The target was the macrophage migration inhibitory factor homolog from Lytechinus.

Target sequence: MPLAIIVTNLPLTSIPPKFCEDLTKLLSVEINVPEKIISVHVNANQLMTRDGTHDPSAYIELYNSTGFGTIDGKRKISRAVLDYAKQSLSIESSRIFILFKQPTGDDIGYEDGLLSDISS

Starting binder sequence: SSEAGKGLTAADLSKMSKEEKKALHRELVAERKRARTAEELEELLEVVENLAEETFKDDSPDALPILVYYYELIGNIKKAIARAREREA

Backbone model:
Amino acid sequence: MPLAIIVTNLPLTSIPPKFCEDLTKLLSVEINVPEKIISVHVNANQLMTRDGTHDPSAYIELYNSTGFGTIDGKRKISRAVLDYAKQSLSIESSRIFILFKQPTGDDIGYEDGLLSDISS
Amino acid sequence: SSEAGKGLTAADLSKMSKEEKKALHRELVAERKRARTAEELEELLEVVENLAEETFKDDSPDALPILVYYYELIGNIKKAIARAREREA
């Protein structure tokens, strides 16, 4: 069950109207899961610095309980996601990065319990 | 049983209660744990991928949680296949 959280100092009005939908489609292809089970959330208007400035920046937390494959799989996902985010948000490549996170099904509450109660 | 879930369609799934669908899913998880070879896991993956595809066609309110469960299981089976292939190499 993938989740992407984008944190940026960009104003909400600078986020393309279809950003969440388009990133969902990209993640569906790259992770090979249906769009229905992907969530994307943008936290705009955040107070952030990078390299000592408030120039446009972002970071992405990408969660998936089933992981991202090999290290090469992570490299492929990183390239696709960061290329999309840089272009669509107009952020310089040095001012955006991604964090890969893999909670277990024991770390995810879902329905009437834990995701691992059924899936693991 | 190794026959769990084979040949079920969206129409068959729509007649099942949410608890029956969860019970089927638990049985498939148990089959993953019992499997010993990459070939056994690959056969199970095919069954589970078909169930996920049929669940995708299901419009019921419980279809989304069941679909999430199947994609978690698919991911876990794929990891188990990778581990089994390393042992068998």
């Amino acid at each position: 069950m993938p989740l992407a959280i984008i944190v940026t100092n960009l104003p909400l009005t600078s986020i393309p109207p279809k950003f969440c939908e388009d990133l969902t489609k990209l993640l569906s292809v790259e992770i090979n899961v249906p769009e229905k089970i992907i969530s994307v959330h943008v936290n705009a208007n955040q107070l952030m610095t990078r390299d000592g400035t408030h120039d446009p920046s972002a970071y992405i937390e990408l969660y998936n309980s089933t992981g991202f494959g090999t290290i090469d799989g992570k490299r492929k996902i990183s390239r696709a996601v960061l290329d999309y985010a840089k272009q669509s948000l107009s952020i310089e490549s040095s001012r955006i990065f991604i964090l890969f996170k893999q909670p277990t099904g024991d770390d995810i509450g879902y329905e009437d319990g834990l995701l691992s109660d059924i899936s693991s | 049983s190794s026959e769990a879930g084979k040949g079920l369609t969206a129409a068959d799934l729509s007649k099942m209660s949410k608890e029956e669908k969860k019970a089927l899913h638990r049985e498939l998880v148990a089959e993953r744990k019992r499997a010993r070879t990459a070939e056994e896991l690959e056969e199970l993956l095919e069954v589970v991928e078909n169930l996920a595809e049929e669940t995708f066609k299901d419009d019921s309110p419980d279809a989304l949680p069941i679909l999430v469960y199947y994609y978690e299981l698919i991911g876990n089976i794929k990891k188990a296949i990778a581990r089994a292939r390393e042992r068998e190499a």

All structures and effects described here were computed, not measured.

## Design 1

Val29Thr + Leu64Val + Gly75Met altered the starting binder, the initial reference. Val29 (helix 2) had contacted target Ser119 and Ser120; in helix 4, Leu64 had met target Lys36 and Gly75 had grazed target Thr66. Predicted affinity decreased. Thr29 hydrogen-bonded to the target Ile118 backbone and Met75 reached Thr66, but the shorter Val64 only brushed Lys36, possibly loosening that edge.

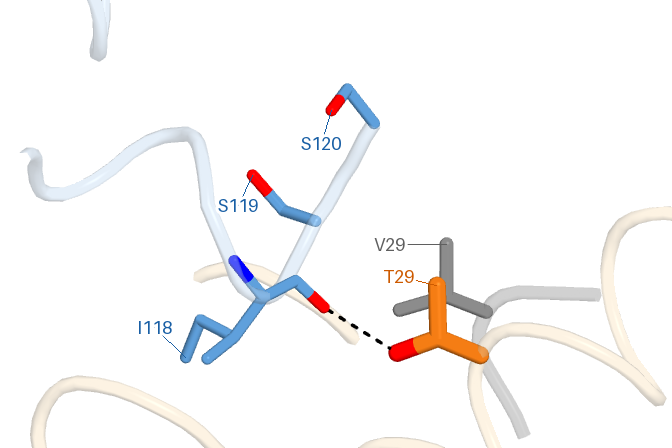
Val29Thr near target Ile118, Ser119 and Ser120, with the old side chain gray, the new one orange and target residues blue. Throughout, dashed lines are the polar contacts of just the one model drawn; the description keeps to bonds found in a majority of the models.

## Design 2

Lys15Arg + His25Phe + Glu72Gln came next. Lys15 (helix 1) had no stable contact, His25 (helix 2) had engaged target Ile118, and Glu72 (helix 4) had hydrogen-bonded to target Ser65 and the Met1 backbone. Predicted binding was essentially unchanged, and the reference stayed. Phe25 still covered Ile118 and Gln72 kept the Ser65 bond, suggesting that similar shapes sufficed without the Met1 bond.

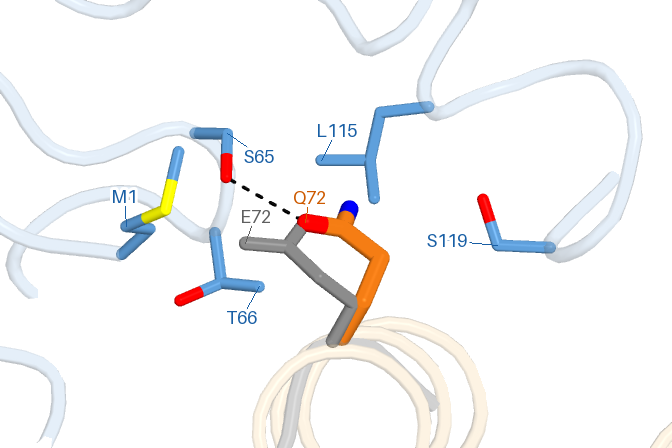
Glu72Gln near target Met1, Ser65 and Leu115.

## Design 3

In Lys22Tyr + Pro65Lys + Leu73Asn, Lys22 (helix 2) had formed a salt bridge with target Asp112. In helix 4, Pro65 had rested against target Tyr110 and Glu111, and Leu73 had skimmed target Ser119. The design was a much poorer predicted binder. Neutral Tyr22 lost the bridge and Lys65 lost Tyr110, either of which may have contributed.

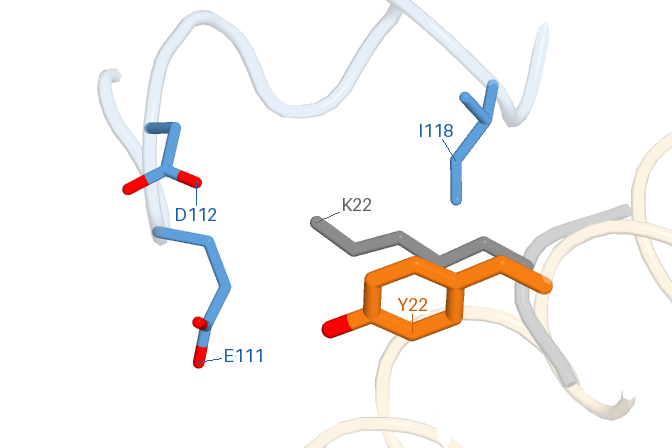
Lys22Tyr near target Glu111, Asp112 and Ile118.

## Design 4

Arg26Glu + Val68Ala replaced a helix 2 arginine marginally touching target Asp117 and Ile118, and a helix 4 valine nestled against target Met1, Ile37 and Tyr110. Predicted affinity decreased sharply. Ala68 no longer reached Ile37, probably underfilling a hydrophobic patch, while Glu26 contacted Ile118 but brought negative charge near Asp117.

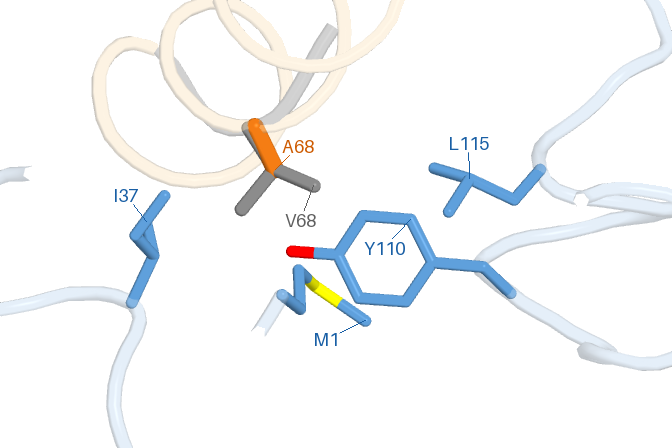
Val68Ala near target Met1, Ile37 and Tyr110.

## Design 5

Arg32Gly + Tyr71Pro + Leu73Gln changed two residues with slight contacts, Arg32 (helix 2) and Leu73, and the helix 4 tyrosine covering target Val33, Pro34 and Ile37. The design came out far behind in the prediction. Pro71 retained only Val33, so it likely sacrificed hydrophobic contact and may also have strained the helix.

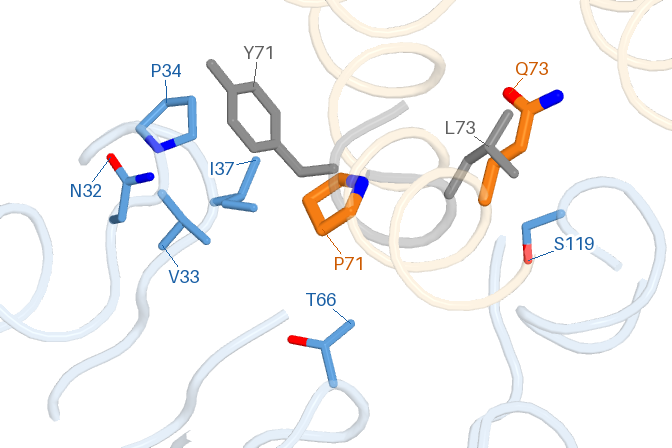
Tyr71Pro + Leu73Gln near target Val33, Pro34, Ile37 and Ser119.

## Design 6

Ala38Val + Pro65Leu replaced a noncontacting helix 3 alanine and the proline beside target Tyr110 and Glu111. The pair was predicted to impair binding. Leu65 kept both contacts and added a backbone hydrogen bond to Tyr110, while binder Glu72 lost its bond to target Met1. These contacts did not readily explain the decline.

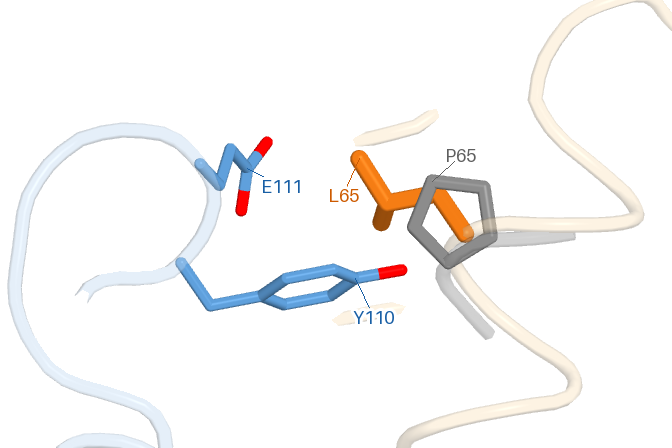
Pro65Leu near target Tyr110 and Glu111.

## Design 7

Val68Ala + Tyr69Trp altered adjacent helix 4 residues that had together covered target Met1, Ile37, Tyr110, Leu115 and Ile118. The result was a poorer predicted binder. Ala68 held only Met1, and Trp69 lay against target Glu111 and Ile118. The larger ring apparently could not make up for the lost hydrophobic fit.

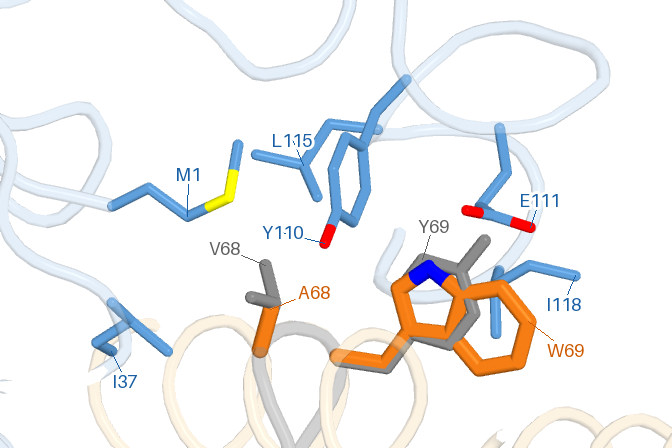
Val68Ala + Tyr69Trp near target Met1, Ile37, Tyr110, Leu115 and Ile118.

## Design 8

Phe56Leu + Pro65Leu + Glu72Lys involved Phe56 (helix 3), which had leaned on target Pro34 and Lys36, Pro65 beside target Tyr110, and Glu72, bonded to target Met1 and Ser65. Predicted affinity decreased. Leu56 lost Lys36 and Leu65 kept its partners. Lys72 bonded to the Ser65 backbone, but its positive charge may have been unwelcome near the target's amino terminus.

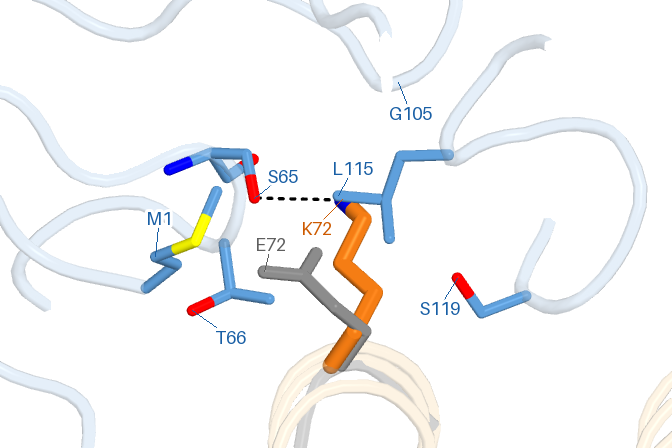
Glu72Lys near target Met1, Ser65 and Thr66.

## Design 9

Pro65Ile + Tyr69Val replaced two helix 4 neighbors of target Tyr110; Tyr69 had also reached target Leu115 and Ile118. Binding was predicted to be greatly impaired. Ile65 preserved the proline's contacts, but Val69 kept only Ile118, which binder Lys22 and His25 no longer rested against. Valine was probably too small to span this surface.

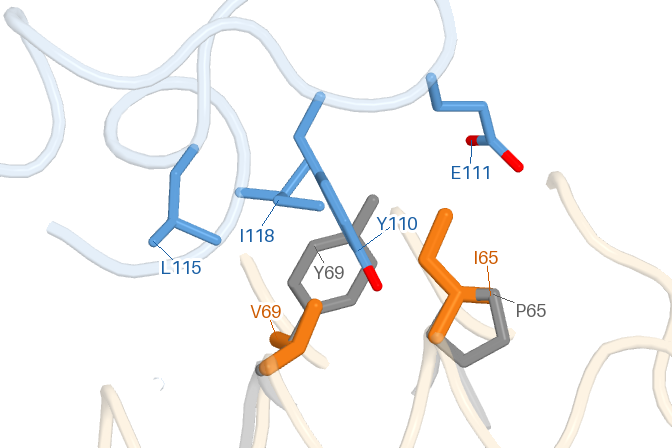
Pro65Ile + Tyr69Val near target Tyr110, Leu115 and Ile118.

## Design 10

In Lys18Leu + Glu72Asp + Asn76Phe, Lys18 (helix 2) had paired with target Glu111, Glu72 had lain along target Leu115 and Ser119, and Asn76 (helix 4) had hydrogen-bonded to the Ser119 backbone. A large decrease in predicted affinity followed. Leu18 and Phe76 made no lasting contacts, and Asp72 kept target Ser65 but lost Met1, Leu115 and Ser119. The losses were probably cumulative.

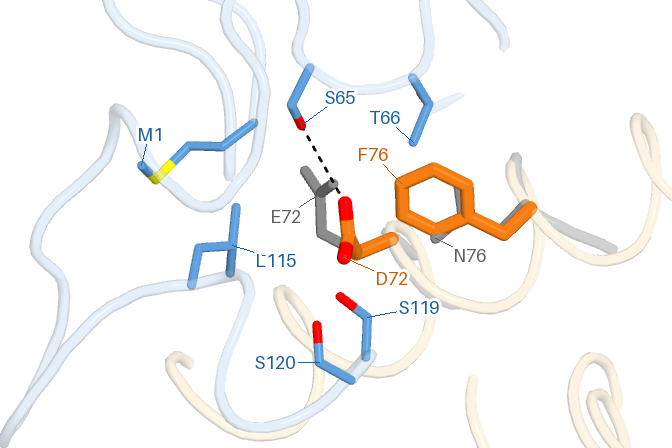
Glu72Asp + Asn76Phe near target Met1, Ser65, Leu115 and Ser119.

## Design 11

Leu64Thr + Pro65Arg + Tyr69Trp changed helix 4 where Leu64 had met target Lys36 and the other two had met target Tyr110. This design came out behind in the prediction. Thr64 kept Lys36, while Arg65 formed a salt bridge and Trp69 a hydrogen bond with target Glu111. Both left Tyr110, however, and binder Lys18 lost Glu111, which may have outweighed the gains.

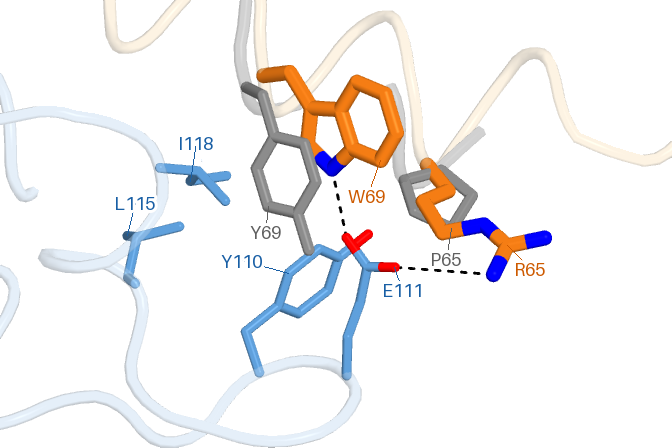
Pro65Arg + Tyr69Trp near target Tyr110, Glu111 and Leu115.

## Design 12

Lys22Arg + Phe56Asn replaced the lysine paired with target Asp112 and the phenylalanine against target Pro34 and Lys36. Predicted affinity increased, and this design became the reference. Arg22 bridged both Glu111 and Asp112 of the target, as its broad guanidinium group allows, and the Asn56 backbone hydrogen-bonded to Lys36. Either substitution could have helped.

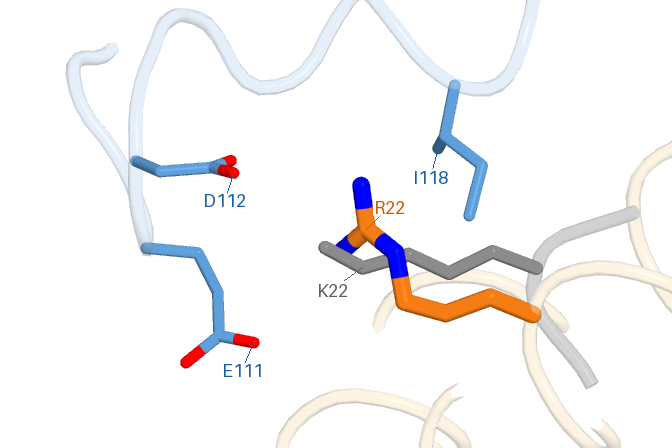
Lys22Arg near target Glu111, Asp112 and Ile118.

## Design 13

His25Ser + Arg32Tyr altered helix 2, where His25 had covered target Ile118 and Arg32 had grazed target Ser119. Against the new reference, this was a poorer predicted binder. Ser25 scarcely reached Ile118 and Tyr32 had no persistent contact. Since Phe25 had been tolerated, a ring at position 25 seemed useful.

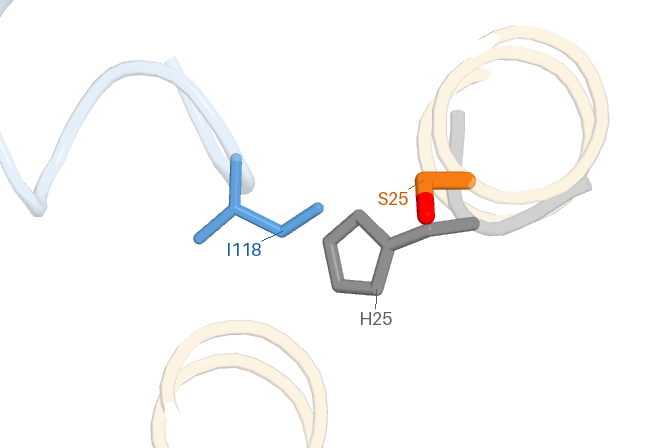
His25Ser near target Ile118.

## Design 14

In Arg32Lys + Leu64Tyr + Tyr69Phe, Arg32 had been peripheral, Leu64 had contacted target Lys36, and Tyr69 had added a hydrogen bond with target Glu111 to its hydrophobic contacts. The prediction put the design far behind. Tyr64 kept Lys36, but Phe69 held only target Ile118, losing Tyr110, Leu115 and the bond. The hydroxyl may have helped position the ring.

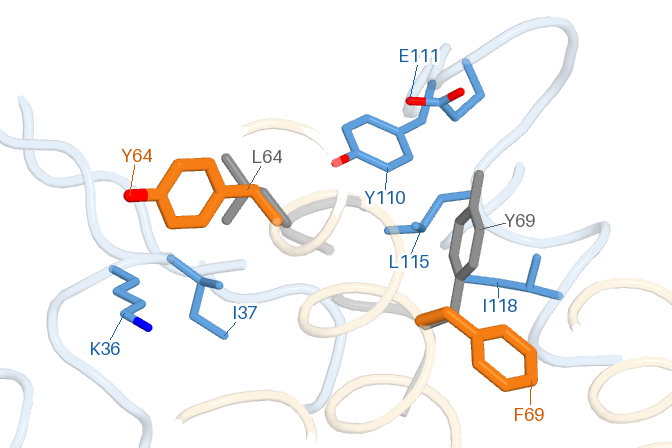
Leu64Tyr + Tyr69Phe near target Lys36, Tyr110, Glu111 and Ile118.

## Design 15

His25Arg + Leu64Ala + Glu72Ile replaced residues contacting target Ile118, Lys36, and Ser65 with Leu115, respectively. Predicted affinity decreased greatly. The complex could not be modelled reliably, so new contacts were unknown. An isoleucine side chain cannot hydrogen-bond to Ser65, but no single cause could be assigned.

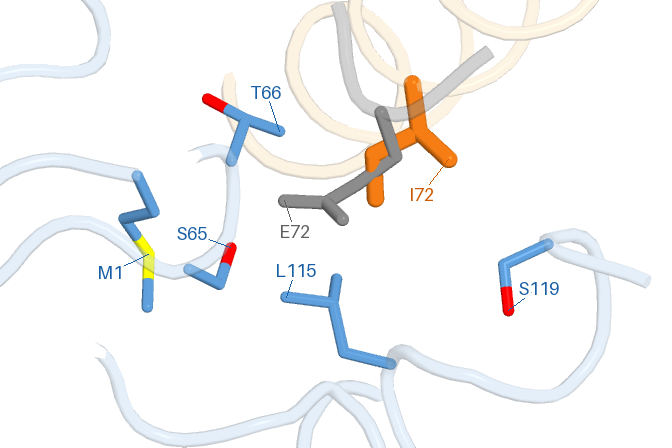
Glu72Ile with target Met1, Ser65 and Leu115.

## Design 16

Ala11Glu + Ala52Gly + Leu67Val changed noncontacting alanines in helices 1 and 3, and a helix 4 leucine against target Pro34, Lys36 and Ile37. The design was a better predicted binder and became the reference. Val67 kept Lys36 and Ile37, and Lys36 gained a further hydrogen bond from binder Asn56 and a salt bridge from Asp59 in a binder loop. The smaller Val67 and Gly52 may have let these groups approach.

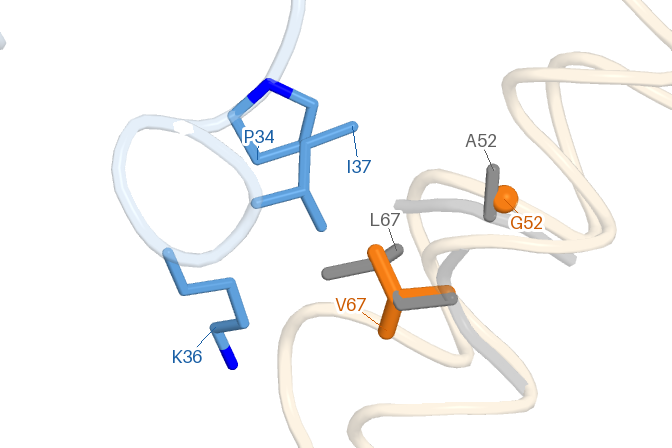
Ala52Gly + Leu67Val near target Pro34, Lys36 and Ile37.

## Design 17

Tyr69Leu + Tyr71Lys replaced two helix 4 rings, the first against target Tyr110, Glu111, Leu115 and Ile118, the second against target Val33, Pro34 and Ile37. The pair was predicted to impair binding severely. Of those partners, Leu69 kept only Ile118. Lys71 left Pro34 and hydrogen-bonded to target Asn64, Ser65 and Thr66, which apparently could not offset the lost aromatic packing.

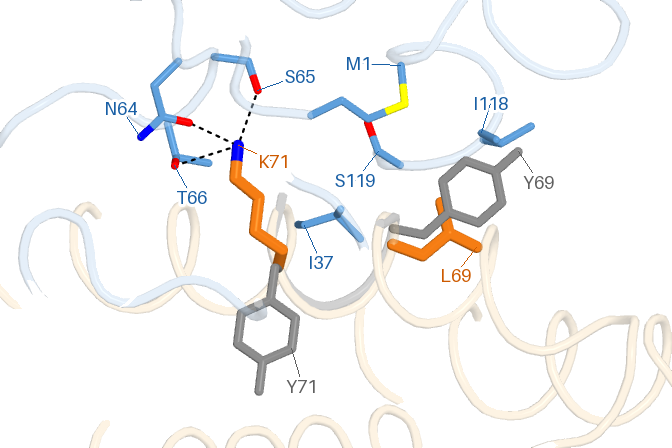
Tyr69Leu + Tyr71Lys near target Ile37, Asn64, Ser65, Thr66 and Ile118.

## Design 18

Leu64Ile + Val67Ala + Tyr69Leu involved two helix 4 residues touching target Lys36 and the tyrosine spanning target Tyr110, Leu115 and Ile118. The design came out far behind in the prediction. Ile64 kept Lys36, but Ala67 only skimmed it and target Ile37, and Leu69 held Ile118 alone. Both smaller side chains probably left gaps.

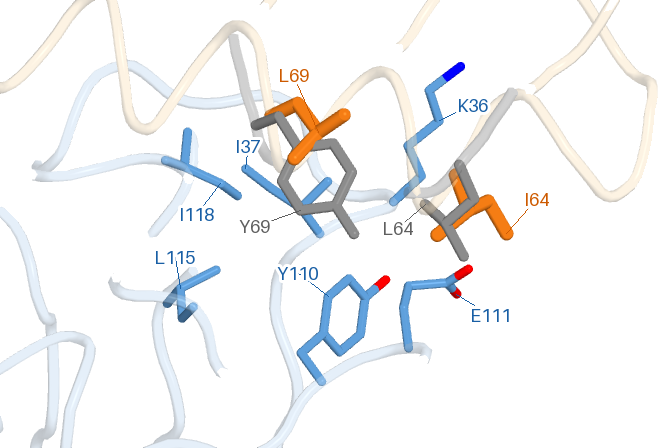
Leu64Ile + Tyr69Leu near target Lys36, Tyr110, Leu115 and Ile118.

## Design 19

Asp58Ser + Glu72Gln replaced a loop residue grazing target Lys36 and the glutamate bonded to target Met1 and Ser65. Predicted affinity held level, leaving the reference in place. Ser58 made a backbone hydrogen bond to Lys36, while binder Asp59 lost its salt bridge there. Gln72 again kept target Ser65, Leu115 and Ser119, suggesting that reach and hydrogen bonding mattered more than negative charge.

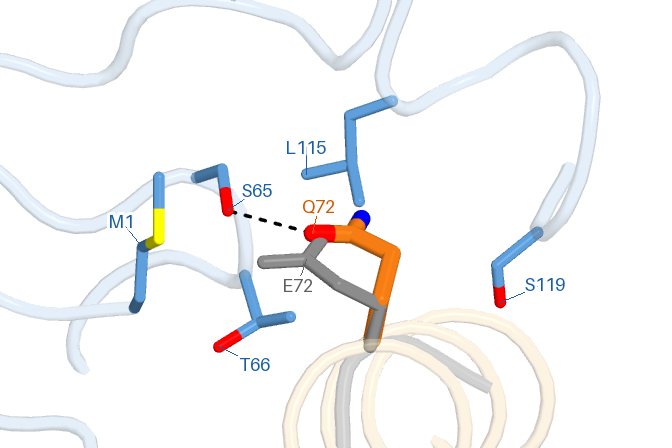
Glu72Gln near target Ser65, Leu115 and Ser119.

## Final design and target preferences

Design 16 was the best overall, carrying Ala11Glu + Lys22Arg + Ala52Gly + Phe56Asn + Leu67Val. It was a far better predicted binder than the start, with a confidently modelled interface.

Final binder sequence: SSEAGKGLTAEDLSKMSKEEKRALHRELVAERKRARTAEELEELLEVVENLGEETNKDDSPDALPIVVYYYELIGNIKKAIARAREREA

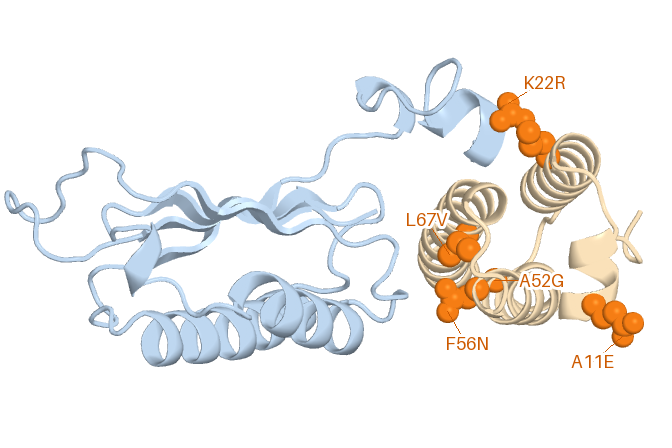
The final complex, with the target pale blue, the binder pale orange and side chains differing from the start as orange spheres.

Because substitutions were always combined, preferences at single positions remained inferences. The predictions favored a hydrophobic center on binder helix 4: Val68 against target Met1, Ile37 and Tyr110; Tyr69 across target Tyr110, Leu115 and Ile118, with a hydrogen bond to Glu111; and Tyr71 over target Val33, Pro34 and Ile37. Alongside these, they favored Leu64, Pro65 and a compact Val67.

Around that center, the predictions favored positive Lys18 and Arg22 facing target Glu111 and Asp112, a ring at binder position 25 over target Ile118, and polar Asn56 and Asp59 around target Lys36. Binder position 72 suited glutamate or glutamine, which both bonded to target Ser65 and reached Leu115, while binder Asn76 supplied a bond to the target Ser119 backbone.

The predictions disfavored designs that replaced binder Leu64, Pro65, Tyr69 or Tyr71, trimmed position 67 or 68 to alanine, removed the positive charge at 18 or 22, or placed aspartate, lysine or isoleucine at 72. New polar bonds did not rescue predicted binding when the central hydrophobic packing was lost.